# Design review: a minibinder against Legionella pneumophila bS6

The target was small ribosomal subunit protein bS6 from Legionella pneumophila.

Target sequence: MRHYEIMFLVHPDQSEQVPGMVERYEGIITKHNGKIHRKEDLGRRQLAYSINKVHKAHYILMNVECNLDALNEIKNAFKFNDAILRHLITVQKQAITTESVLMKKEKETKVA

Starting binder sequence: GKEEEKELTELWYRMPKEVAKELLRSVKEAVEKGKSIKTVFAYKFLKYRPPGGKLSEEQRAREPKDLYEVIELIRKQ

A model of the two together, with the target as the first chain:
């Protein structure tokens, strides 16, 4: 088991589907006896460059503890979900349970 | 590790120079405040990542020492 931080960006037209996506990804983690230590819905935020003609994305941050099988299943789920615009997975040294600095206010109209 | 450094190097060359400098500034601020730098890096990277594609020769020739500084700060986390 290792600690991972997962950030993924959802097409804004699919924002209503985000809770279901998160539930499915959490289910993958728990199916493999993993744990979710932090989950933050960061909402819709501006992109610096448009992706597929969209200028915003719905950002989700998750900190999980899982094995490689769970991680690979998550990566595969991202690959086959066309609503996922981008993602990044990084290794962490420990569980992270405290609120991120990103949950502080960021105006939706902010331009980078 | 070494795989994370390779990923960071590749991501760095995909960023515009101005974005890379802003990322370094954000990472240094997070370190000074005792905050997780990987979360700030991931957010800025995903927000500022240009559309996909292979690196240009100019991007490949760019080797800013700021990248090594970012890598070292991340390794200390």
């Amino acid at each position: 088991m290792r600690h991972y931080e997962i950030m993924f960006l959802v097409h804004p037209d699919q924002s209503e589907q985000v809770p279901g996506m998160v539930e499915r990804y959490e289910g993958i983690i728990t199916k493999h006896n993993g744990k979710i230590h932090r989950k933050e819905d960061l909402g819709r935020r501006q992109l610096a460059y448009s992706i597929n003609k969209v200028h915003k994305a719905h950002y989700i941050l998750m900190n999980v503890e899982c094995n490689l099988d769970a991680l690979n299943e998550i990566k595969n789920a991202f690959k086959f979900n066309d609503a996922i615009l981008r993602h990044l997975i990084t290794v962490q040294k420990q569980a992270i349970t405290t609120e991120s600095v990103l949950m502080k206010k960021e105006k939706e109209t902010k331009v980078a | 590790g070494k795989e994370e450094e390779k990923e960071l190097t590749e991501l760095w060359y995909r960023m515009p120079k101005e974005v890379a400098k802003e990322l370094l500034r954000s990472v240094k601020e997070a370190v000074e405040k005792g905050k997780s730098i990987k979360t700030v890096f991931a957010y800025k990277f995903l927000k500022y990542r240009p559309p996909g594609g292979k690196l240009s020769e100019e991007q490949r020739a760019r080797e800013p020492k700021d990248l090594y500084e970012v890598i070292e700060l991340i390794r200390k986390q």

All structures and binding outcomes described here were computed, not measured.

## 1. Y43F

Y43F was predicted to bind worse than its parent, the starting design, and was set aside. In the binder's third helix, Y43 had rested against target M7, R45, Y59 and L102. Phenylalanine kept the ring but lacked the hydroxyl, which may have helped at this partly polar site. The candidate could not be placed reliably on the target, so the cause stayed uncertain.

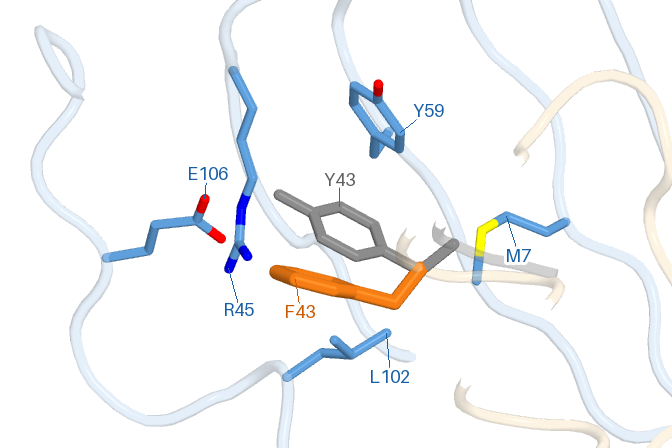
Binder change Y43F, with the old side chain in gray, the new one in orange, and target M7, R45, Y59, L102 and E106 in blue. The close-ups each come from a single predicted structure, whose polar contacts are dashed; only those that persist from model to model count as bonds in the text.

## 2. S26D

S26D improved predicted affinity for the target, and this candidate became the parent. Neither serine nor aspartate held a steady target contact from this position in the binder's second helix. Elsewhere, binder F41, A42 and P51 lost their packing against target L88, M7 and Y49, respectively. The contacts did not explain the gain.

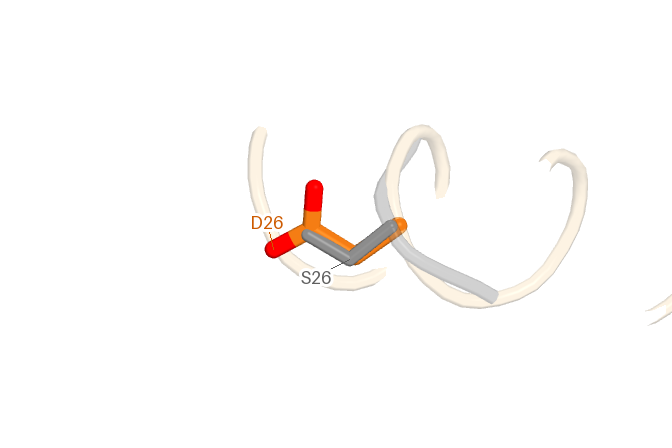
Binder change S26D, with no target residue near enough to be drawn.

## 3. K38L and Y48M

With K38L and Y48M, predicted affinity fell far below the parent's, and neither change was kept. Binder K38, in the third helix, had hydrogen-bonded to the backbone of target V91, while binder Y48, in the following loop, had leaned on target A48. No dependable binding arrangement emerged. A leucine side chain cannot donate that hydrogen bond, and methionine lacks tyrosine's flat surface, so either change could have been responsible.

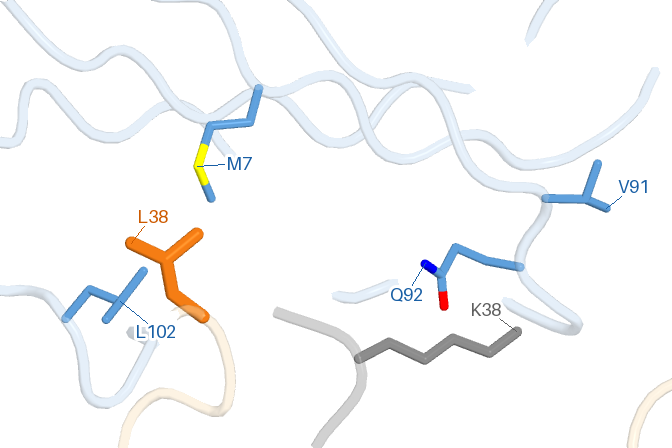
Binder change K38L beside target M7, V91, Q92 and L102.

## 4. Y43D

Against the parent, Y43D was computed to be far worse and was dropped. The binder's tyrosine had covered target M7, R45, Y59 and L102, whereas the aspartate candidate had no trustworthy placement. A short, charged side chain probably left this space unfilled and was costly to bury beside methionine and leucine, even with an arginine nearby.

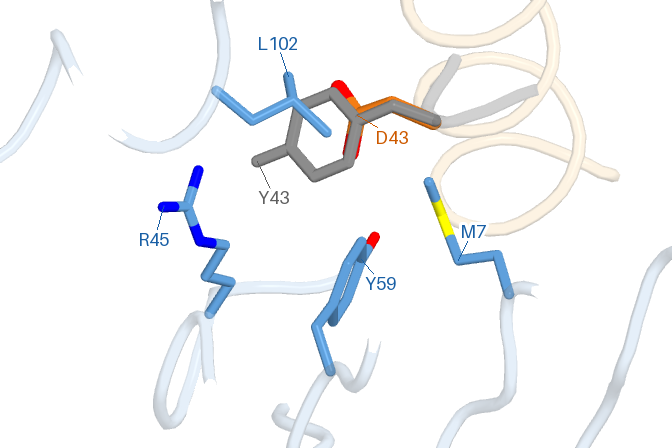
Binder change Y43D among target M7, R45, Y59 and L102.

## 5. E29D and K44Y

Together, E29D and K44Y strengthened predicted binding, and both were carried forward. Neither original residue had a steady target contact. Afterward, binder D29 in the second helix grazed target V101, and binder Y44 in the third brushed target K105.

Binder D26 also gained packing against target K105, as did binder Y48 against target Y49. Meanwhile, binder K38 lost its hydrogen bond to target V91, and binder T39 its packing against target L102. The benefit may have come from this wider adjustment, and neither change could be credited alone.

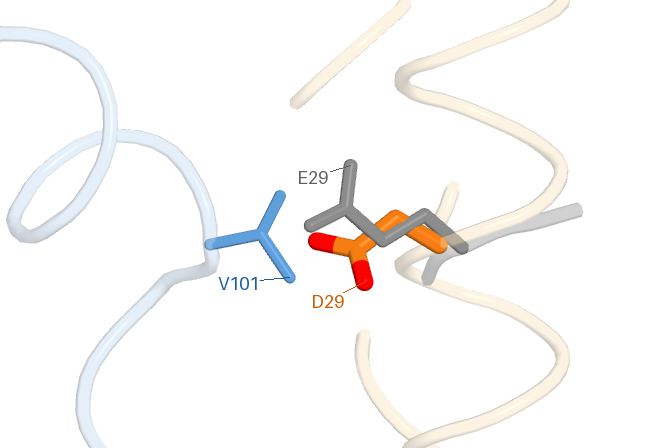
Binder change E29D next to target V101.

## 6. Y43L

With Y43L, modelled affinity was greatly diminished versus the parent, which stayed in place. Leucine still reached target M7, Y59 and L102 but not target R45. Some packing appeared elsewhere, yet binder D26 lost its packing against target K105, and the hydrogen bonds from binder T39 to target R38 and binder K47 to target Q46 disappeared. Hydrophobic character alone was apparently no substitute for the ring.

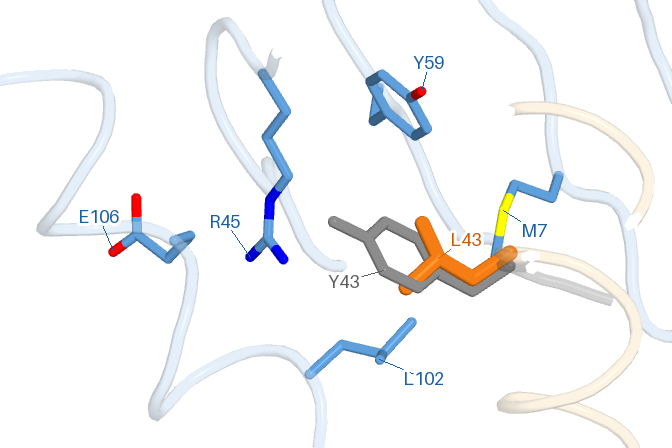
Binder change Y43L with target M7, R45, Y59, L102 and E106.

## 7. T39Y

T39Y was predicted to bind far worse than the parent and was not kept. Binder T39, in the third helix, had hydrogen-bonded to E5 and R38 and nestled against E5 and L61, all on the target's strands. The tyrosine candidate could not be positioned with confidence. Its ring was probably too bulky for a site that suited a hydroxyl held close to the backbone.

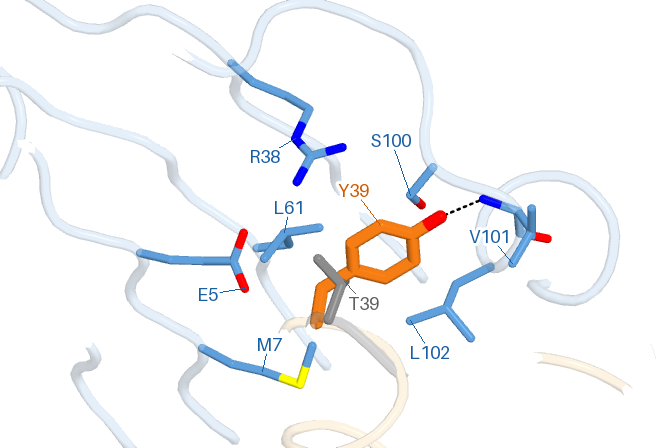
Binder change T39Y near target E5, R38, L61 and L102.

## 8. L46E

L46E sharply weakened predicted affinity for the target and was discarded. Near the end of the binder's third helix, L46 had sat against target M7, L9, R86, H87 and L88, with a backbone hydrogen bond to R86. Glutamate gave no reliable complex, plausibly because a carboxylate on this largely nonpolar strand surface would shed water with little compensation.

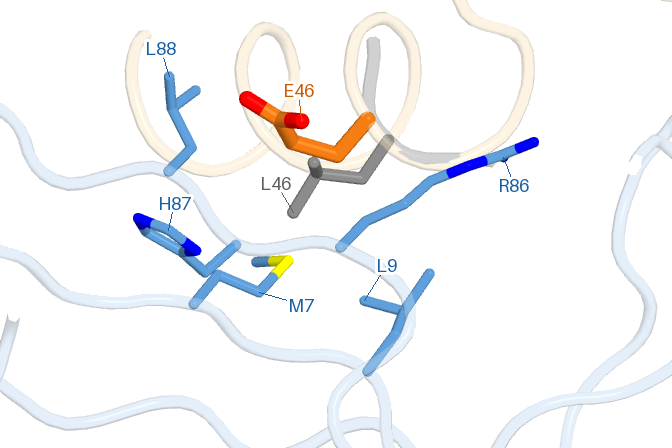
Binder change L46E with target M7, L9, R86, H87 and L88.

## 9. Y43I

With Y43I, expected affinity was much lower than the parent's, so tyrosine stayed. Isoleucine met the same target residues: M7, R45, Y59 and L102. Although some packing was gained elsewhere, binder K47 lost its hydrogen bond to target Q46, and binder Y48 its packing against target Y49. A branched side chain presumably could touch the same neighbors without fitting them as a flat ring did.

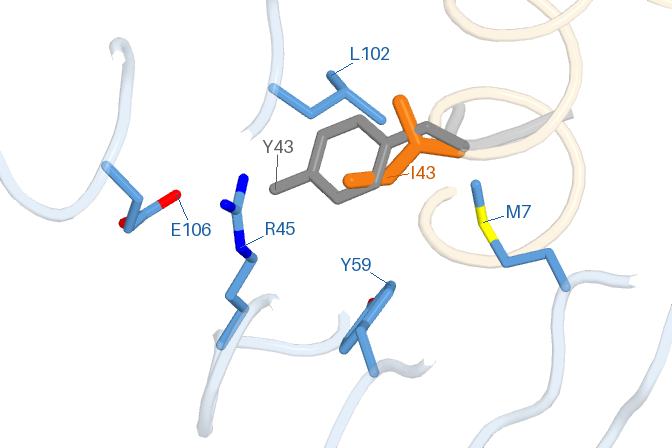
Binder change Y43I among target M7, R45, Y59, L102 and E106.

## 10. K33M and K47G

The candidate carrying K33M and K47G was computed to be far worse than the parent and went no further. In the binder's second helix, K33 had skimmed target V101, while M33 had no steady contact. Binder K47, ending the third helix, had touched target L47 and hydrogen-bonded to the backbones of target Q46 and A48. Glycine kept only the backbone bond to A48, and the binder sat differently. Losing the side chain and loosening the helix end may have hurt, but K47G was not tested alone.

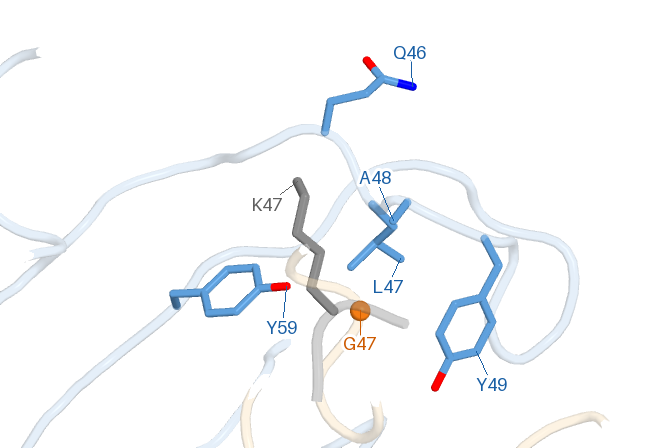
Binder change K47G beside target Q46, L47, A48, Y49 and Y59.

## 11. F45R

F45R raised predicted affinity for the target and joined the parent. Binder F45, in the third helix, had made only glancing contact with target L88. Arginine packed against that leucine, and its backbone hydrogen-bonded to target R86. Its flexible hydrocarbon stem may have let the helix settle more favorably while leaving the charge exposed to water.

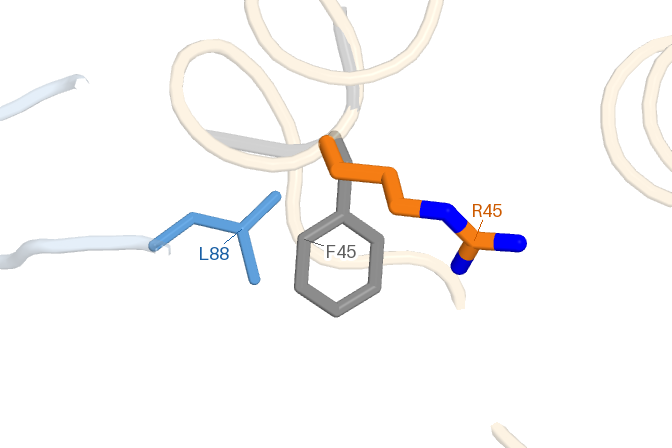
Binder change F45R next to target L88.

## 12. V19M and K35Q

With V19M and K35Q, predicted affinity was diminished versus the parent, and both were dropped. Methionine at binder position 19, in the second helix, turned a faint contact with target A48 into packing. Binder loop residue K35 had lain against target E99 and V101 and hydrogen-bonded to the E99 backbone. Glutamine bonded to both backbones but no longer packed against E99. Removing a positive charge near that glutamate could have outweighed the new contacts, though the changes were not separated.

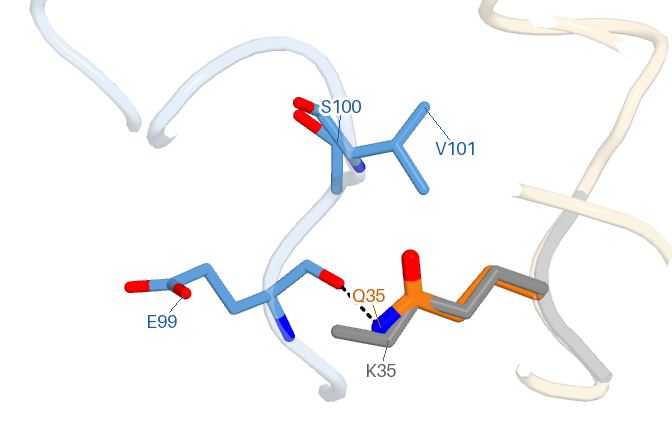
Binder change K35Q alongside target E99, S100 and V101.

## 13. K47L

Relative to the parent, K47L was modelled as a worse binder and was left out. Leucine preserved the backbone bond with target A48 and added packing against target L47 and Y59, but lost lysine's hydrogen bond to the target Q46 backbone. Neighboring contacts shifted both ways: binder Y43 gained a hydrogen bond to target R45 but lost target M7, and binder L46 lost target L88. The added contacts seemingly did not repay these losses.

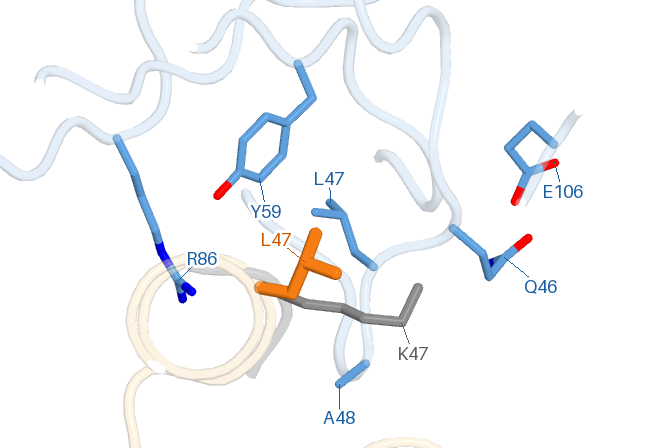
Binder change K47L near target Q46, L47, A48 and Y59.

## 14. T39Y

T39Y, now made in the parent carrying F45R, greatly weakened predicted affinity and was again rejected. Binder T39 had still bonded to target E5 and R38 and touched target L61, and tyrosine again left the binder without a credible placement. The repeat supported the inference that this site had little spare room.

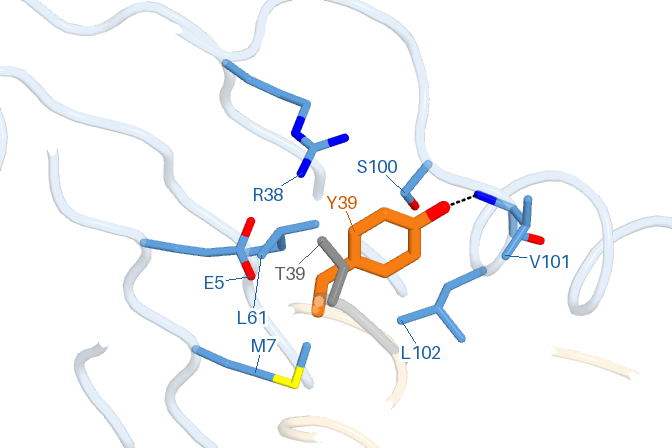
Binder change T39Y with target E5, M7, R38 and L61.

## 15. V19A and S36A

With V19A and S36A, computed affinity dropped below the parent's, and neither was adopted. Binder V19 had lightly touched target A48, whereas alanine made no steady contact. Binder loop position 36 grazed target I96 both before and after. These marginal contacts explained little, and effects on the binder's own fold remained possible.

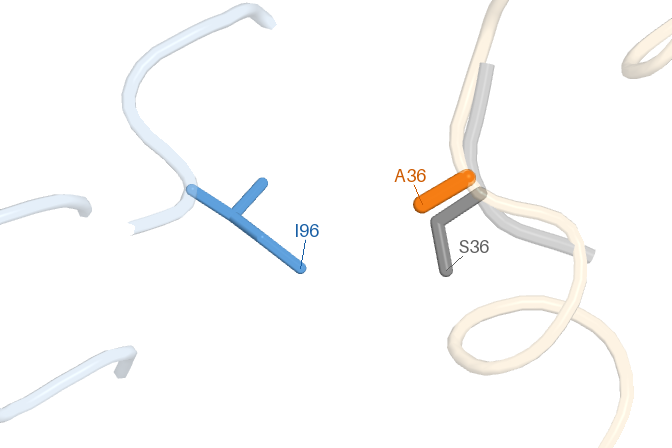
Binder change S36A next to target I96.

## 16. Y43F

Against the current parent, Y43F was predicted to be about equivalent, and tyrosine was retained. Phenylalanine maintained packing with target M7, R45, Y59 and L102, giving up only K105. The hydroxyl therefore appeared dispensable here, unlike in the starting design, perhaps because the intervening changes had steadied the interface.

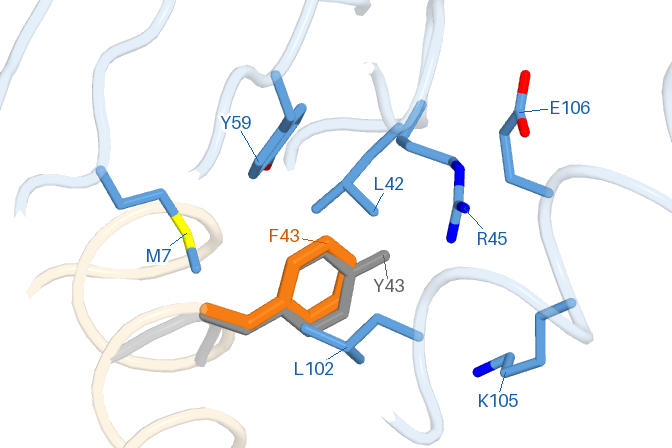
Binder change Y43F among target M7, R45, Y59, L102 and K105.

## 17. D29E and R49L

D29E with R49L left predicted affinity about as it was, and the parent stood. The longer binder E29 packed against target V101, which D29 had only brushed. In the loop after the binder's third helix, R49 had put a positive charge near target R86; leucine removed that pairing and made a backbone hydrogen bond to R86.

Other gains, including binder P50 against target Y49, came with losses, including binder R45 against target L88 and the bond from binder K47 to target Q46. These effects may have cancelled out.

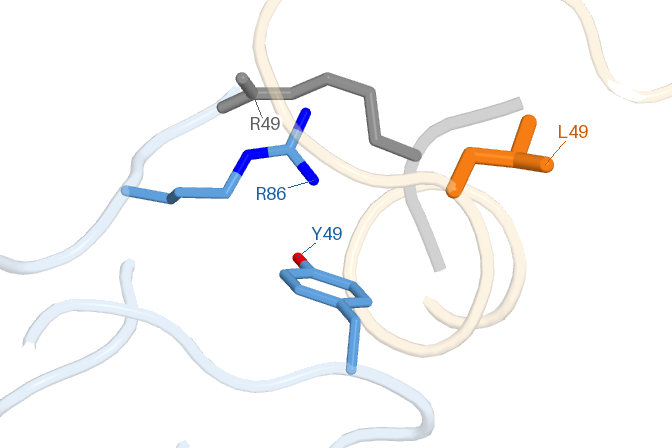
Binder change R49L beside target Y49 and R86.

## 18. K33E and Y43G

With K33E and Y43G, predicted affinity was far below the parent's, and the pair was discarded. At binder position 33, glutamate replaced a like-charge approach to target K104 with packing and a salt bridge. Binder G43, however, scarcely reached target M7, Y59 and L102 and lost target R45 and K105, while binder K47 lost its bond to target Q46. Given the other changes at position 43, removing the ring probably overwhelmed any benefit from the salt bridge.

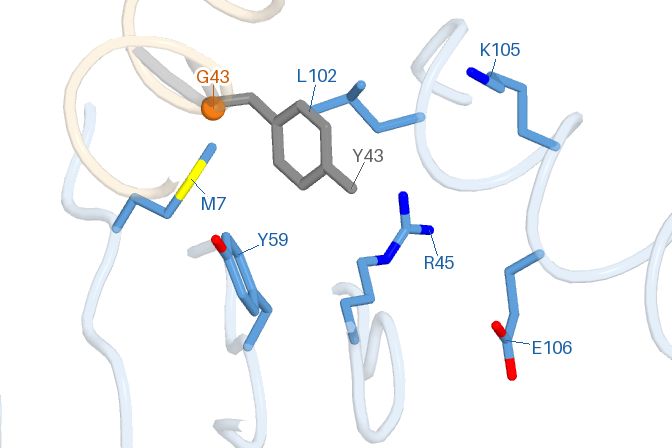
Binder change Y43G with target M7, R45, Y59, L102 and K105.

## The final design

The best design was candidate 11, carrying S26D, E29D, K44Y and F45R. It was predicted to bind far better than the start, with a confidently modelled interface in which binder D26 formed a salt bridge with target K105.

Final binder sequence: GKEEEKELTELWYRMPKEVAKELLRDVKDAVEKGKSIKTVFAYYRLKYRPPGGKLSEEQRAREPKDLYEVIELIRKQ

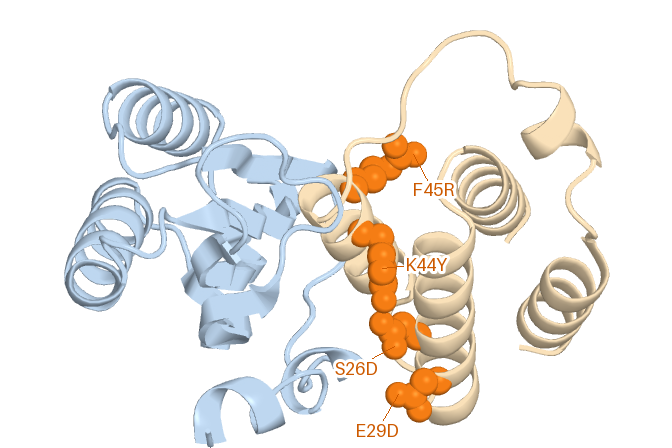
The whole final complex, with the target in pale blue, the binder in pale orange, and side chains that differ from the start as orange spheres.

## What the target wants from a binder

The predictions favored an interface carried by the binder's third helix. Position 43 needed an aromatic ring against target M7, R45, Y59 and L102, with tyrosine the safer choice. Small, polar binder T39 suited target E5 and R38, and hydrophobic binder L46 suited target M7, L9 and L88. Lysine was preferred at binder position 47, bonding to the target Q46 backbone, and arginine outperformed phenylalanine at binder position 45, beside target L88.

At the edges, the predictions favored binder D26 near target K105 and, less certainly, binder K35 near target E99. They disfavored nonaromatic residues at binder position 43, a bulky ring at 39, negative charge at 46, and trading the hydrogen bond at 47 for extra nonpolar contact.